The target is a bacterial DUF433 domain-containing protein.

Target sequence: MTPIPVIHKQYVEWRKNGYWIKESRVSLDSVVYAFLNGTSPEAIVQSFPVLTLEQVYGAIAFYLANREAIDAYLREGEAEFEKLRQAARDRKN

Starting nanobody (numbered sequentially, like the target): QVQLVESGGGLVQAGGSLRLSCAASGFGDGAVFAAWYRQAPGKEREWVAAINLFKGDTKYADSVKGRFTISRDNAKNTVYLQMNSLKPEDTAVYYCYVGSRISYWGQGTQVTVSA

Co-folded model of the target and the binder:
Amino acid sequence: MTPIPVIHKQYVEWRKNGYWIKESRVSLDSVVYAFLNGTSPEAIVQSFPVLTLEQVYGAIAFYLANREAIDAYLREGEAEFEKLRQAARDRKN
Amino acid sequence: QVQLVESGGGLVQAGGSLRLSCAASGFGDGAVFAAWYRQAPGKEREWVAAINLFKGDTKYADSVKGRFTISRDNAKNTVYLQMNSLKPEDTAVYYCYVGSRISYWGQGTQVTVSA
């Protein structure tokens, strides 16, 4: 039995030094953090109305398939934010 | 393009309160962290408070801990700074920051605390 042709989509792309939801200005970071904090995909769509539910589930699936790499990537972003915070304090000296 | 608009600044007597707001045109555009910074005349800009917009973790500078509260209203894409028990040394221009991979800064709002 030959499989019926179906659509295969990629939902996440690398650009501008980060992962983003394709065809949008929404970062993977935003969707993944919301998901990890217990927000349902349906509620995430309400927070990011430019996204479809399909795009949200696609981003979550991408995260779950690449968990270790994306967790490290998210920690890197947190570390960069802390550097900006620390630099402001150091300039006070 | 994300635009940040601060509001809520003004003149207040010592011991008073103000609530600063930072409205964003699109927090979803890569913003994970938000912060408030302030700059008094002749001084360098200093960090005041920060929040992870999704985890909810907050951090505060020692000089404002217990008096200031940073928060977010997800429905309005707005970050707040509730400032209580204000002191003359809190006088500054307050700047909103949001970002993670791309950083955005507001134009600033003046807070003046009179003795």

All structures and outcomes here are computed, not measured, with each effect taken from a comparison of predicted interfaces.

## Step 1

Mutating binder valine 32 to glutamate (CDR1) and tyrosine 104 to aspartate (CDR3) lowers computed binding. Val32 rests against target Asp29 and Tyr33, while Tyr104 only grazes target Arg25. The variant has no reliable pose, but a carboxylate beside target Asp29 could be repelled.

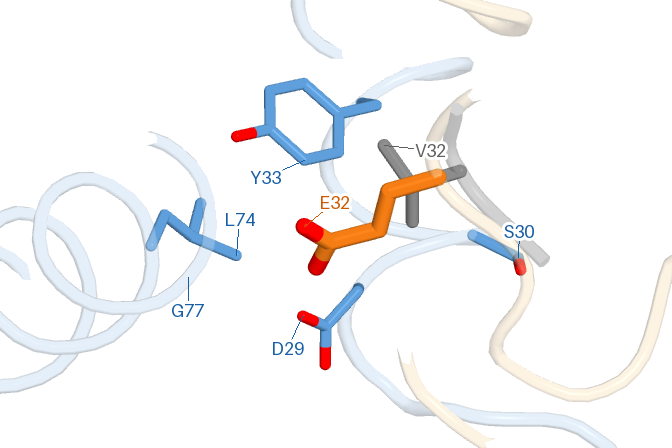
Valine 32 to glutamate, overlaid on the parent pose near target Asp29 and Tyr33, with the old side chain gray, the new orange and target residues blue. These views use one predicted model apiece and draw its polar contacts as dashes; the text counts only contacts that most of the models share.

## Step 2

With binder valine 32 to isoleucine and lysine 55 to arginine (CDR2), the design comes out behind in the prediction. Lys55 lies against target Tyr33 and forms a salt bridge with Glu78. Both mutations are conservative, and the uncertain pose leaves the decline unexplained.

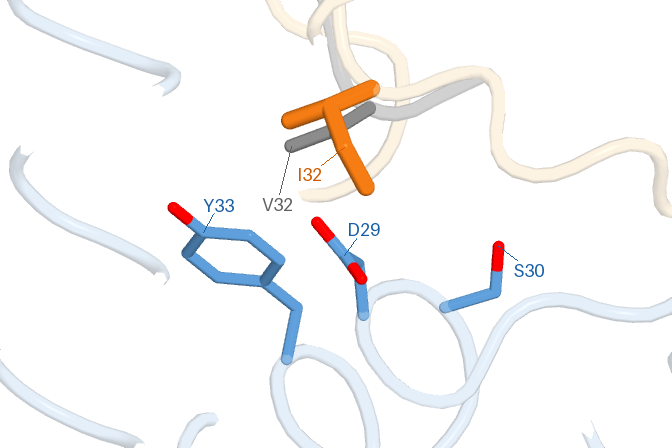
Valine 32 to isoleucine, near target Asp29, Ser30 and Tyr33.

## Step 3

Binder phenylalanine 54 to threonine (CDR2), with arginine 101 to tryptophan and isoleucine 102 to tyrosine (CDR3), makes binding less likely, by the model. In the parent sequence, Phe54 sits among target Ser30, Tyr33, Ala34 and Phe48, and Ile102 meets Trp20. Arg101 pairs with target Asp29 and hydrogen-bonds to Tyr73. The variant cannot be placed confidently, but losing that charge and the Phe54 ring may both matter.

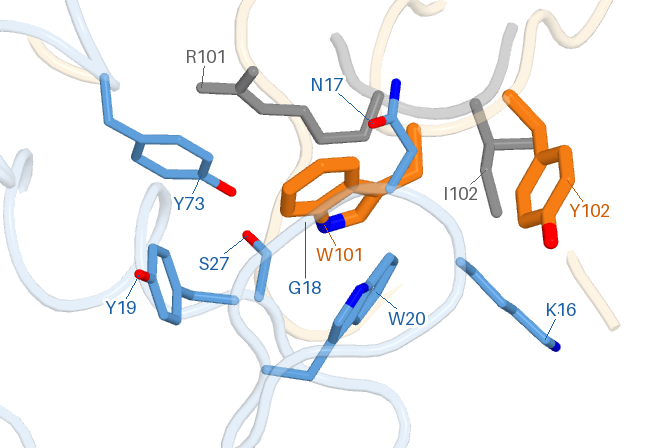
Arginine 101 to tryptophan and isoleucine 102 to tyrosine, overlaid on the parent pose near target Trp20 and Tyr73.

## Step 4

Changing binder asparagine 52 to histidine and phenylalanine 54 to tyrosine, both in CDR2, puts the design far ahead in the prediction. Asn52 hardly reaches the target, whereas His52 packs against target Tyr33 and Phe81, plausibly filling space between their rings. Tyr54 hydrogen-bonds to target Ser27 and contacts Asp29, Ser30 and Tyr33. The pose also moves, so the two contributions cannot be separated here. This becomes the parent sequence.

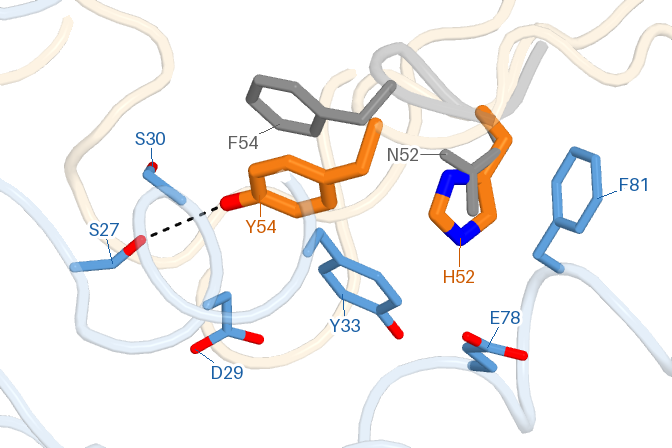
Asparagine 52 to histidine and phenylalanine 54 to tyrosine near target Ser27, Tyr33 and Phe81, with the old binder overlaid on the new pose.

## Step 5

Computed binding goes down with binder phenylalanine 33 to tryptophan (CDR1), tyrosine 54 to leucine and tyrosine 97 to valine (CDR3). In a shifted pose, Trp33 retains target Phe81 and Leu84 but loses Glu80. Leu54 cannot hydrogen-bond to target Ser27, and Val97 appears too short to replace the tyrosine's contact with Glu80.

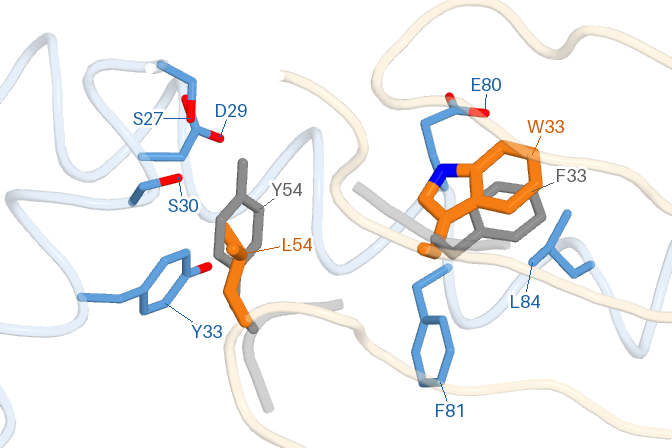
Tyrosine 54 to leucine and phenylalanine 33 to tryptophan, near target Ser27, Tyr33 and Phe81.

## Step 6

Binder phenylalanine 33 to isoleucine, tyrosine 54 to isoleucine and lysine 55 to glutamine leave the design far behind in the prediction. No dependable pose emerges. Two interface rings and the charge that pairs with target Glu78 disappear together, and any of these losses could contribute.

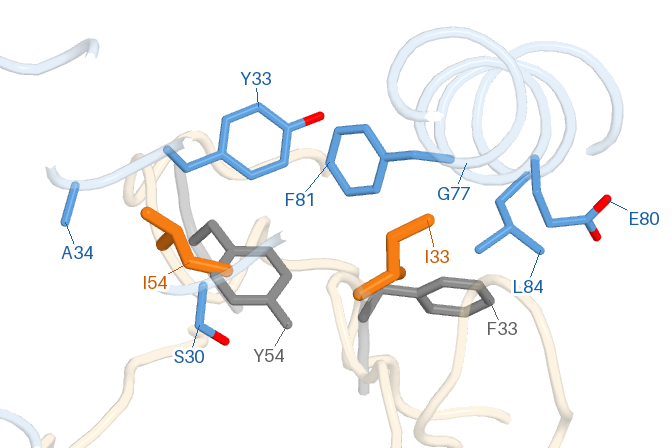
Tyrosine 54 and phenylalanine 33 to isoleucine, near target Tyr33, Phe81 and Leu84.

## Step 7

A variant with binder aspartate 29 to glutamate (CDR1), phenylalanine 33 to methionine and tyrosine 97 to phenylalanine is less likely to bind, by the model. Glu29 preserves the salt bridge to target Arg25. As the pose shifts, however, Met33 keeps only target Phe81, and Phe97 lacks the hydroxyl that bonded to Glu80. Thinner coverage of this target helix may explain the drop.

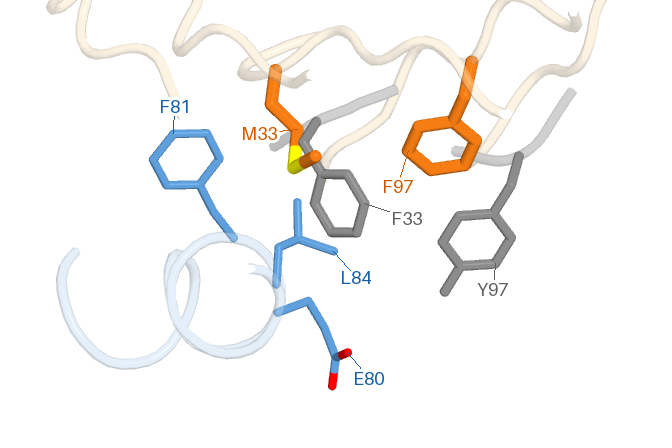
Phenylalanine 33 to methionine and tyrosine 97 to phenylalanine, near target Glu80, Phe81 and Leu84.

## Step 8

Mutating binder glycine 28 (CDR1) and arginine 101, both to tyrosine, sharply lowers computed binding. Position 28 stays marginal. Tyr101 reaches target Asn17 and Glu76 but gives up the Asp29 salt bridge and the hydrogen bonds to Tyr73. A neutral ring seems a poor substitute for arginine at this acidic site.

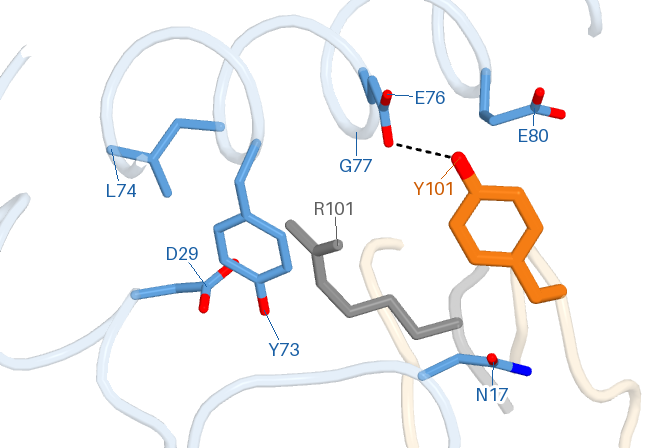
Arginine 101 to tyrosine, near target Asn17, Asp29, Tyr73 and Glu76.

## Step 9

The design falls behind in the prediction with binder glycine 30 to leucine (CDR1) and serine 100 to arginine (CDR3). Leu30, like glycine, only brushes target Trp20. Arg100 trades the serine's hydrogen bond to the target Gly77 backbone for one to the Tyr73 backbone. Its bulk may drive the accompanying pose shift, in which binder Tyr97 leaves target Glu80.

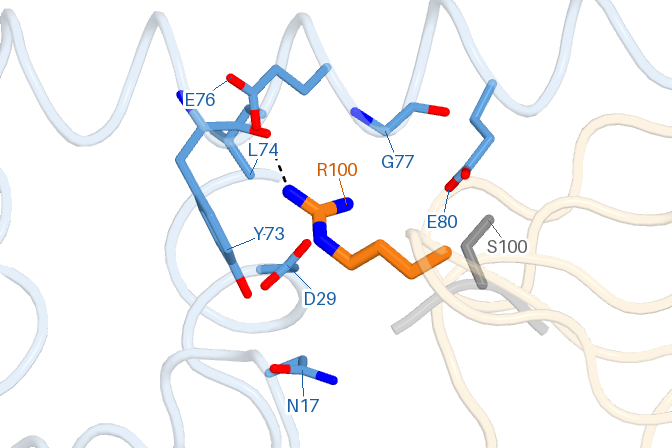
Serine 100 to arginine, near target Tyr73, Gly77 and Glu80.

## Step 10

Binder valine 32 to tyrosine and phenylalanine 33 to isoleucine reduce computed binding. Tyr32 gains target Asp29 and Tyr33 while losing Glu78, and Ile33 holds only Phe81, releasing Glu80 and Leu84. The pose changes, and the added ring apparently does not compensate for the one removed.

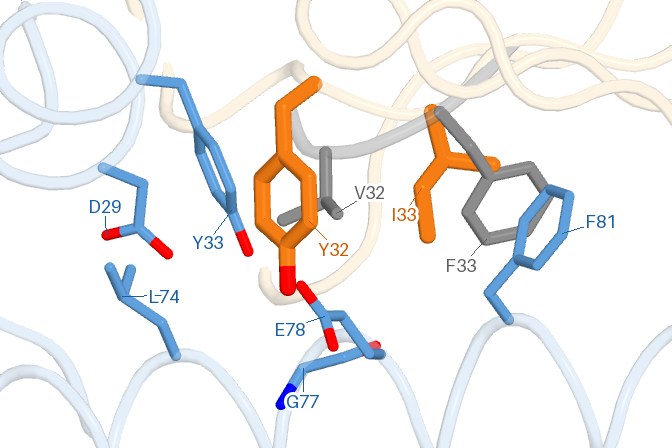
Valine 32 to tyrosine and phenylalanine 33 to isoleucine near target Tyr33, Gly77 and Phe81, with the old binder overlaid on the new pose.

## Step 11

After binder glycine 30 to alanine, tyrosine 97 to methionine and arginine 101 to proline, the model finds binding less likely. In an altered pose, Ala30 and Pro101 both meet target Trp20. These nonpolar contacts probably fail to offset the lost bonds from Arg101 to target Asp29 and Tyr73, and from Tyr97 to Glu80.

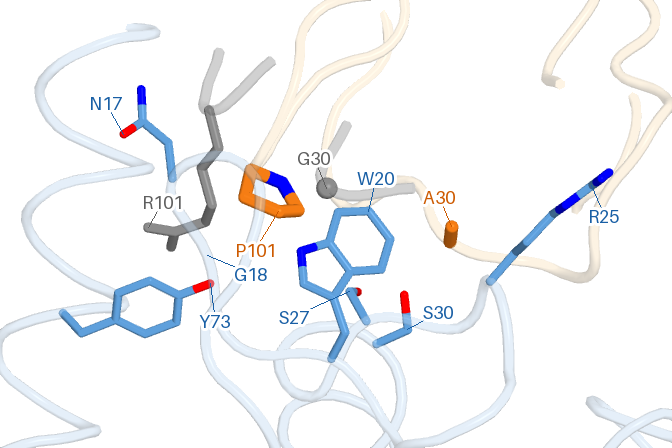
Arginine 101 to proline and glycine 30 to alanine, near target Gly18, Trp20 and Tyr73.

## Step 12

Computed binding falls steeply with binder glycine 30 to asparagine, tyrosine 54 to phenylalanine and arginine 101 to glutamine. The pose is unresolved. Phe54 lacks the hydroxyl that reached target Ser27, and Gln101 cannot form a salt bridge with target Asp29, though neither loss is tested alone.

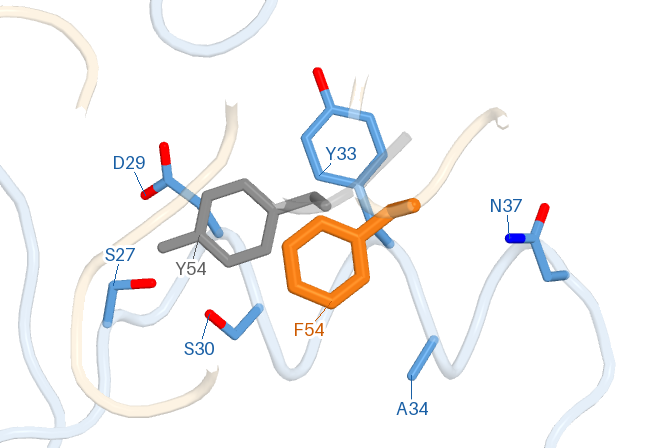
Tyrosine 54 to phenylalanine, near target Ser27, Ser30 and Tyr33.

## Step 13

Binder aspartate 29 to tyrosine, valine 32 to isoleucine and tyrosine 54 to phenylalanine raise computed binding. Tyr29 replaces the salt bridge to target Arg25 with packing on Arg25 and Val26. Ile32 contacts target Asp29 instead of Gly77 and Glu78, and Phe54 stays on Ser30 and Tyr33. Added packing may account for the gain, and the hydrogen bond to target Ser27 appears dispensable. All three mutations are carried forward.

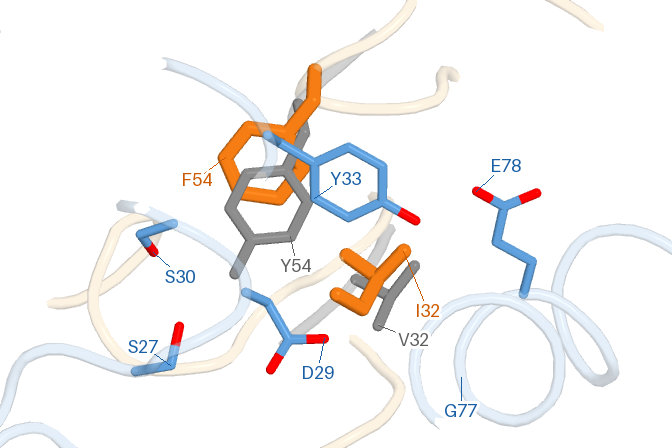
Tyrosine 54 to phenylalanine and valine 32 to isoleucine, near target Asp29, Ser30 and Tyr33.

## Step 14

With binder glycine 28 to proline, glycine 30 to serine and isoleucine 32 to serine, the design trails in the prediction. Pro28 loses the glycine's backbone hydrogen bond to target Ser30. The new serines at 30 and 32 contact target Trp20 and the Gly77 backbone, respectively, but packing on target Asp29 is lost. Replacing both glycines may also restrict CDR1.

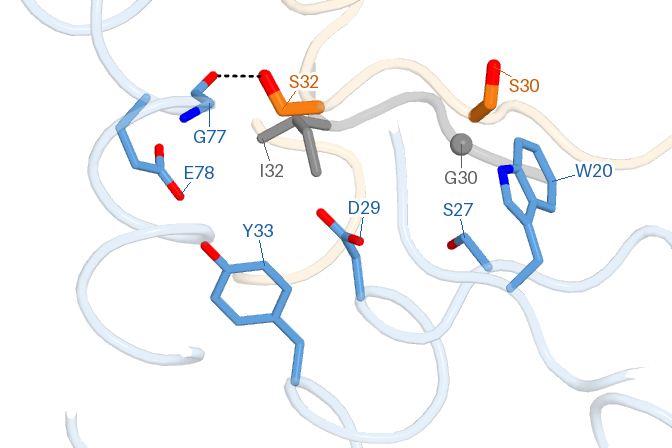
Isoleucine 32 and glycine 30 to serine, near target Trp20, Asp29 and Gly77.

## Step 15

Mutating binder phenylalanine 33 to serine and aspartate 57 to threonine (CDR2) makes the design much less likely to bind, by the model. Ser33 keeps target Phe81 but not Glu80 or Leu84, and Thr57 scarcely reaches Phe81, against which Asp57 packed. Binder Trp47 also loses target Leu84, suggesting that this hydrophobic patch is left poorly covered.

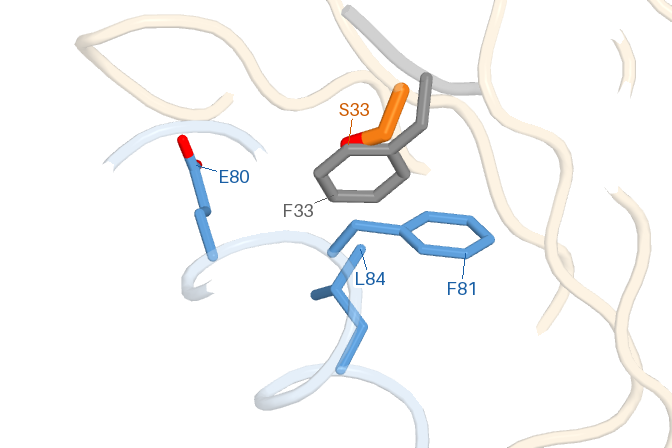
Phenylalanine 33 to serine, near target Glu80, Phe81 and Leu84.

## Step 16

Binder tyrosine 29 to aspartate and glycine 99 to tyrosine (CDR3) bring the design out ahead in the prediction. The restored Asp29 gives up side-chain packing on target Arg25 and Val26, but makes backbone hydrogen bonds with Arg25, Ser27 and Ser30 and contacts Phe48. Tyr99 lies against target Glu80, which glycine barely approached, although binder Tyr97 loses its hydrogen bond there. Either mutation could help, and both enter the parent sequence.

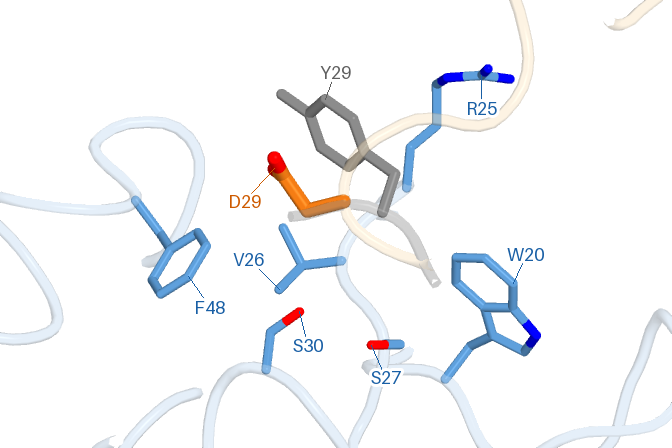
Tyrosine 29 to aspartate, near target Arg25, Ser27, Ser30 and Phe48.

## Step 17

Binder isoleucine 32 to valine and phenylalanine 54 to tyrosine leave computed binding essentially unchanged, so the parent sequence stays. Val32 sits on target Gly77 as Ile32 does. Tyr54 regains the hydrogen bond to target Ser27, while binder Arg101 loses bonds to target Asn17 and Tyr73. This variant differs from the step 4 design only by Tyr99, which indirectly suggests that this ring helps.

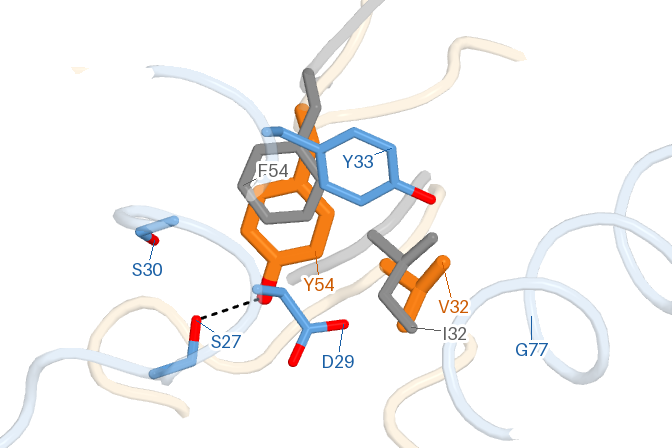
Phenylalanine 54 to tyrosine and isoleucine 32 to valine, near target Ser27, Tyr33 and Gly77.

## Final design

The best design overall comes from step 16: QVQLVESGGGLVQAGGSLRLSCAASGFGDGAIFAAWYRQAPGKEREWVAAIHLFKGDTKYADSVKGRFTISRDNAKNTVYLQMNSLKPEDTAVYYCYVYSRISYWGQGTQVTVSA

It differs from the start by Ile32, His52 and Tyr99, comes out far ahead of it in the prediction, and has a confidently modelled interface.

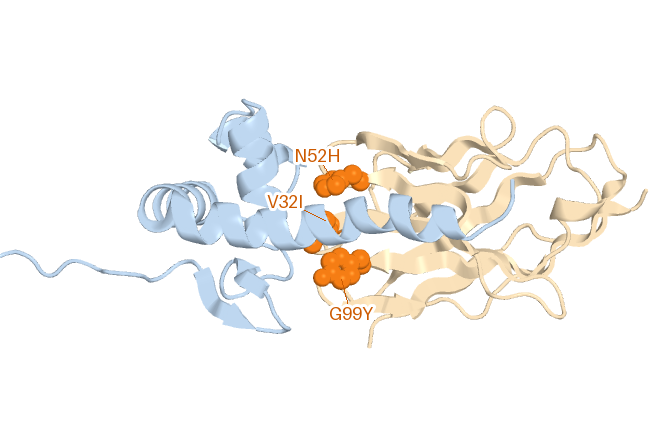
The final complex, with the target pale blue, the binder pale orange and side chains that differ from the start as orange spheres.

The predictions favor rings against the target's helices: binder Phe33 over Glu80, Phe81 and Leu84, His52 between Tyr33 and Phe81, and Tyr99 on Glu80. Binder position 54 accepts phenylalanine or tyrosine against target Ser30 and Tyr33, and position 32 suits valine or isoleucine. Positive charges complement the acidic surface, with binder Arg101 at target Asp29 and Glu76, and Lys55 at Glu78. Binder Asp29 holds the target's Arg25 loop through its backbone.

The predictions disfavor variants that replace binder Phe33, Lys55, Tyr97 or Arg101, remove the ring at 54, or substitute the glycines at 28 and 30. Because every step combines mutations, these preferences remain inferences.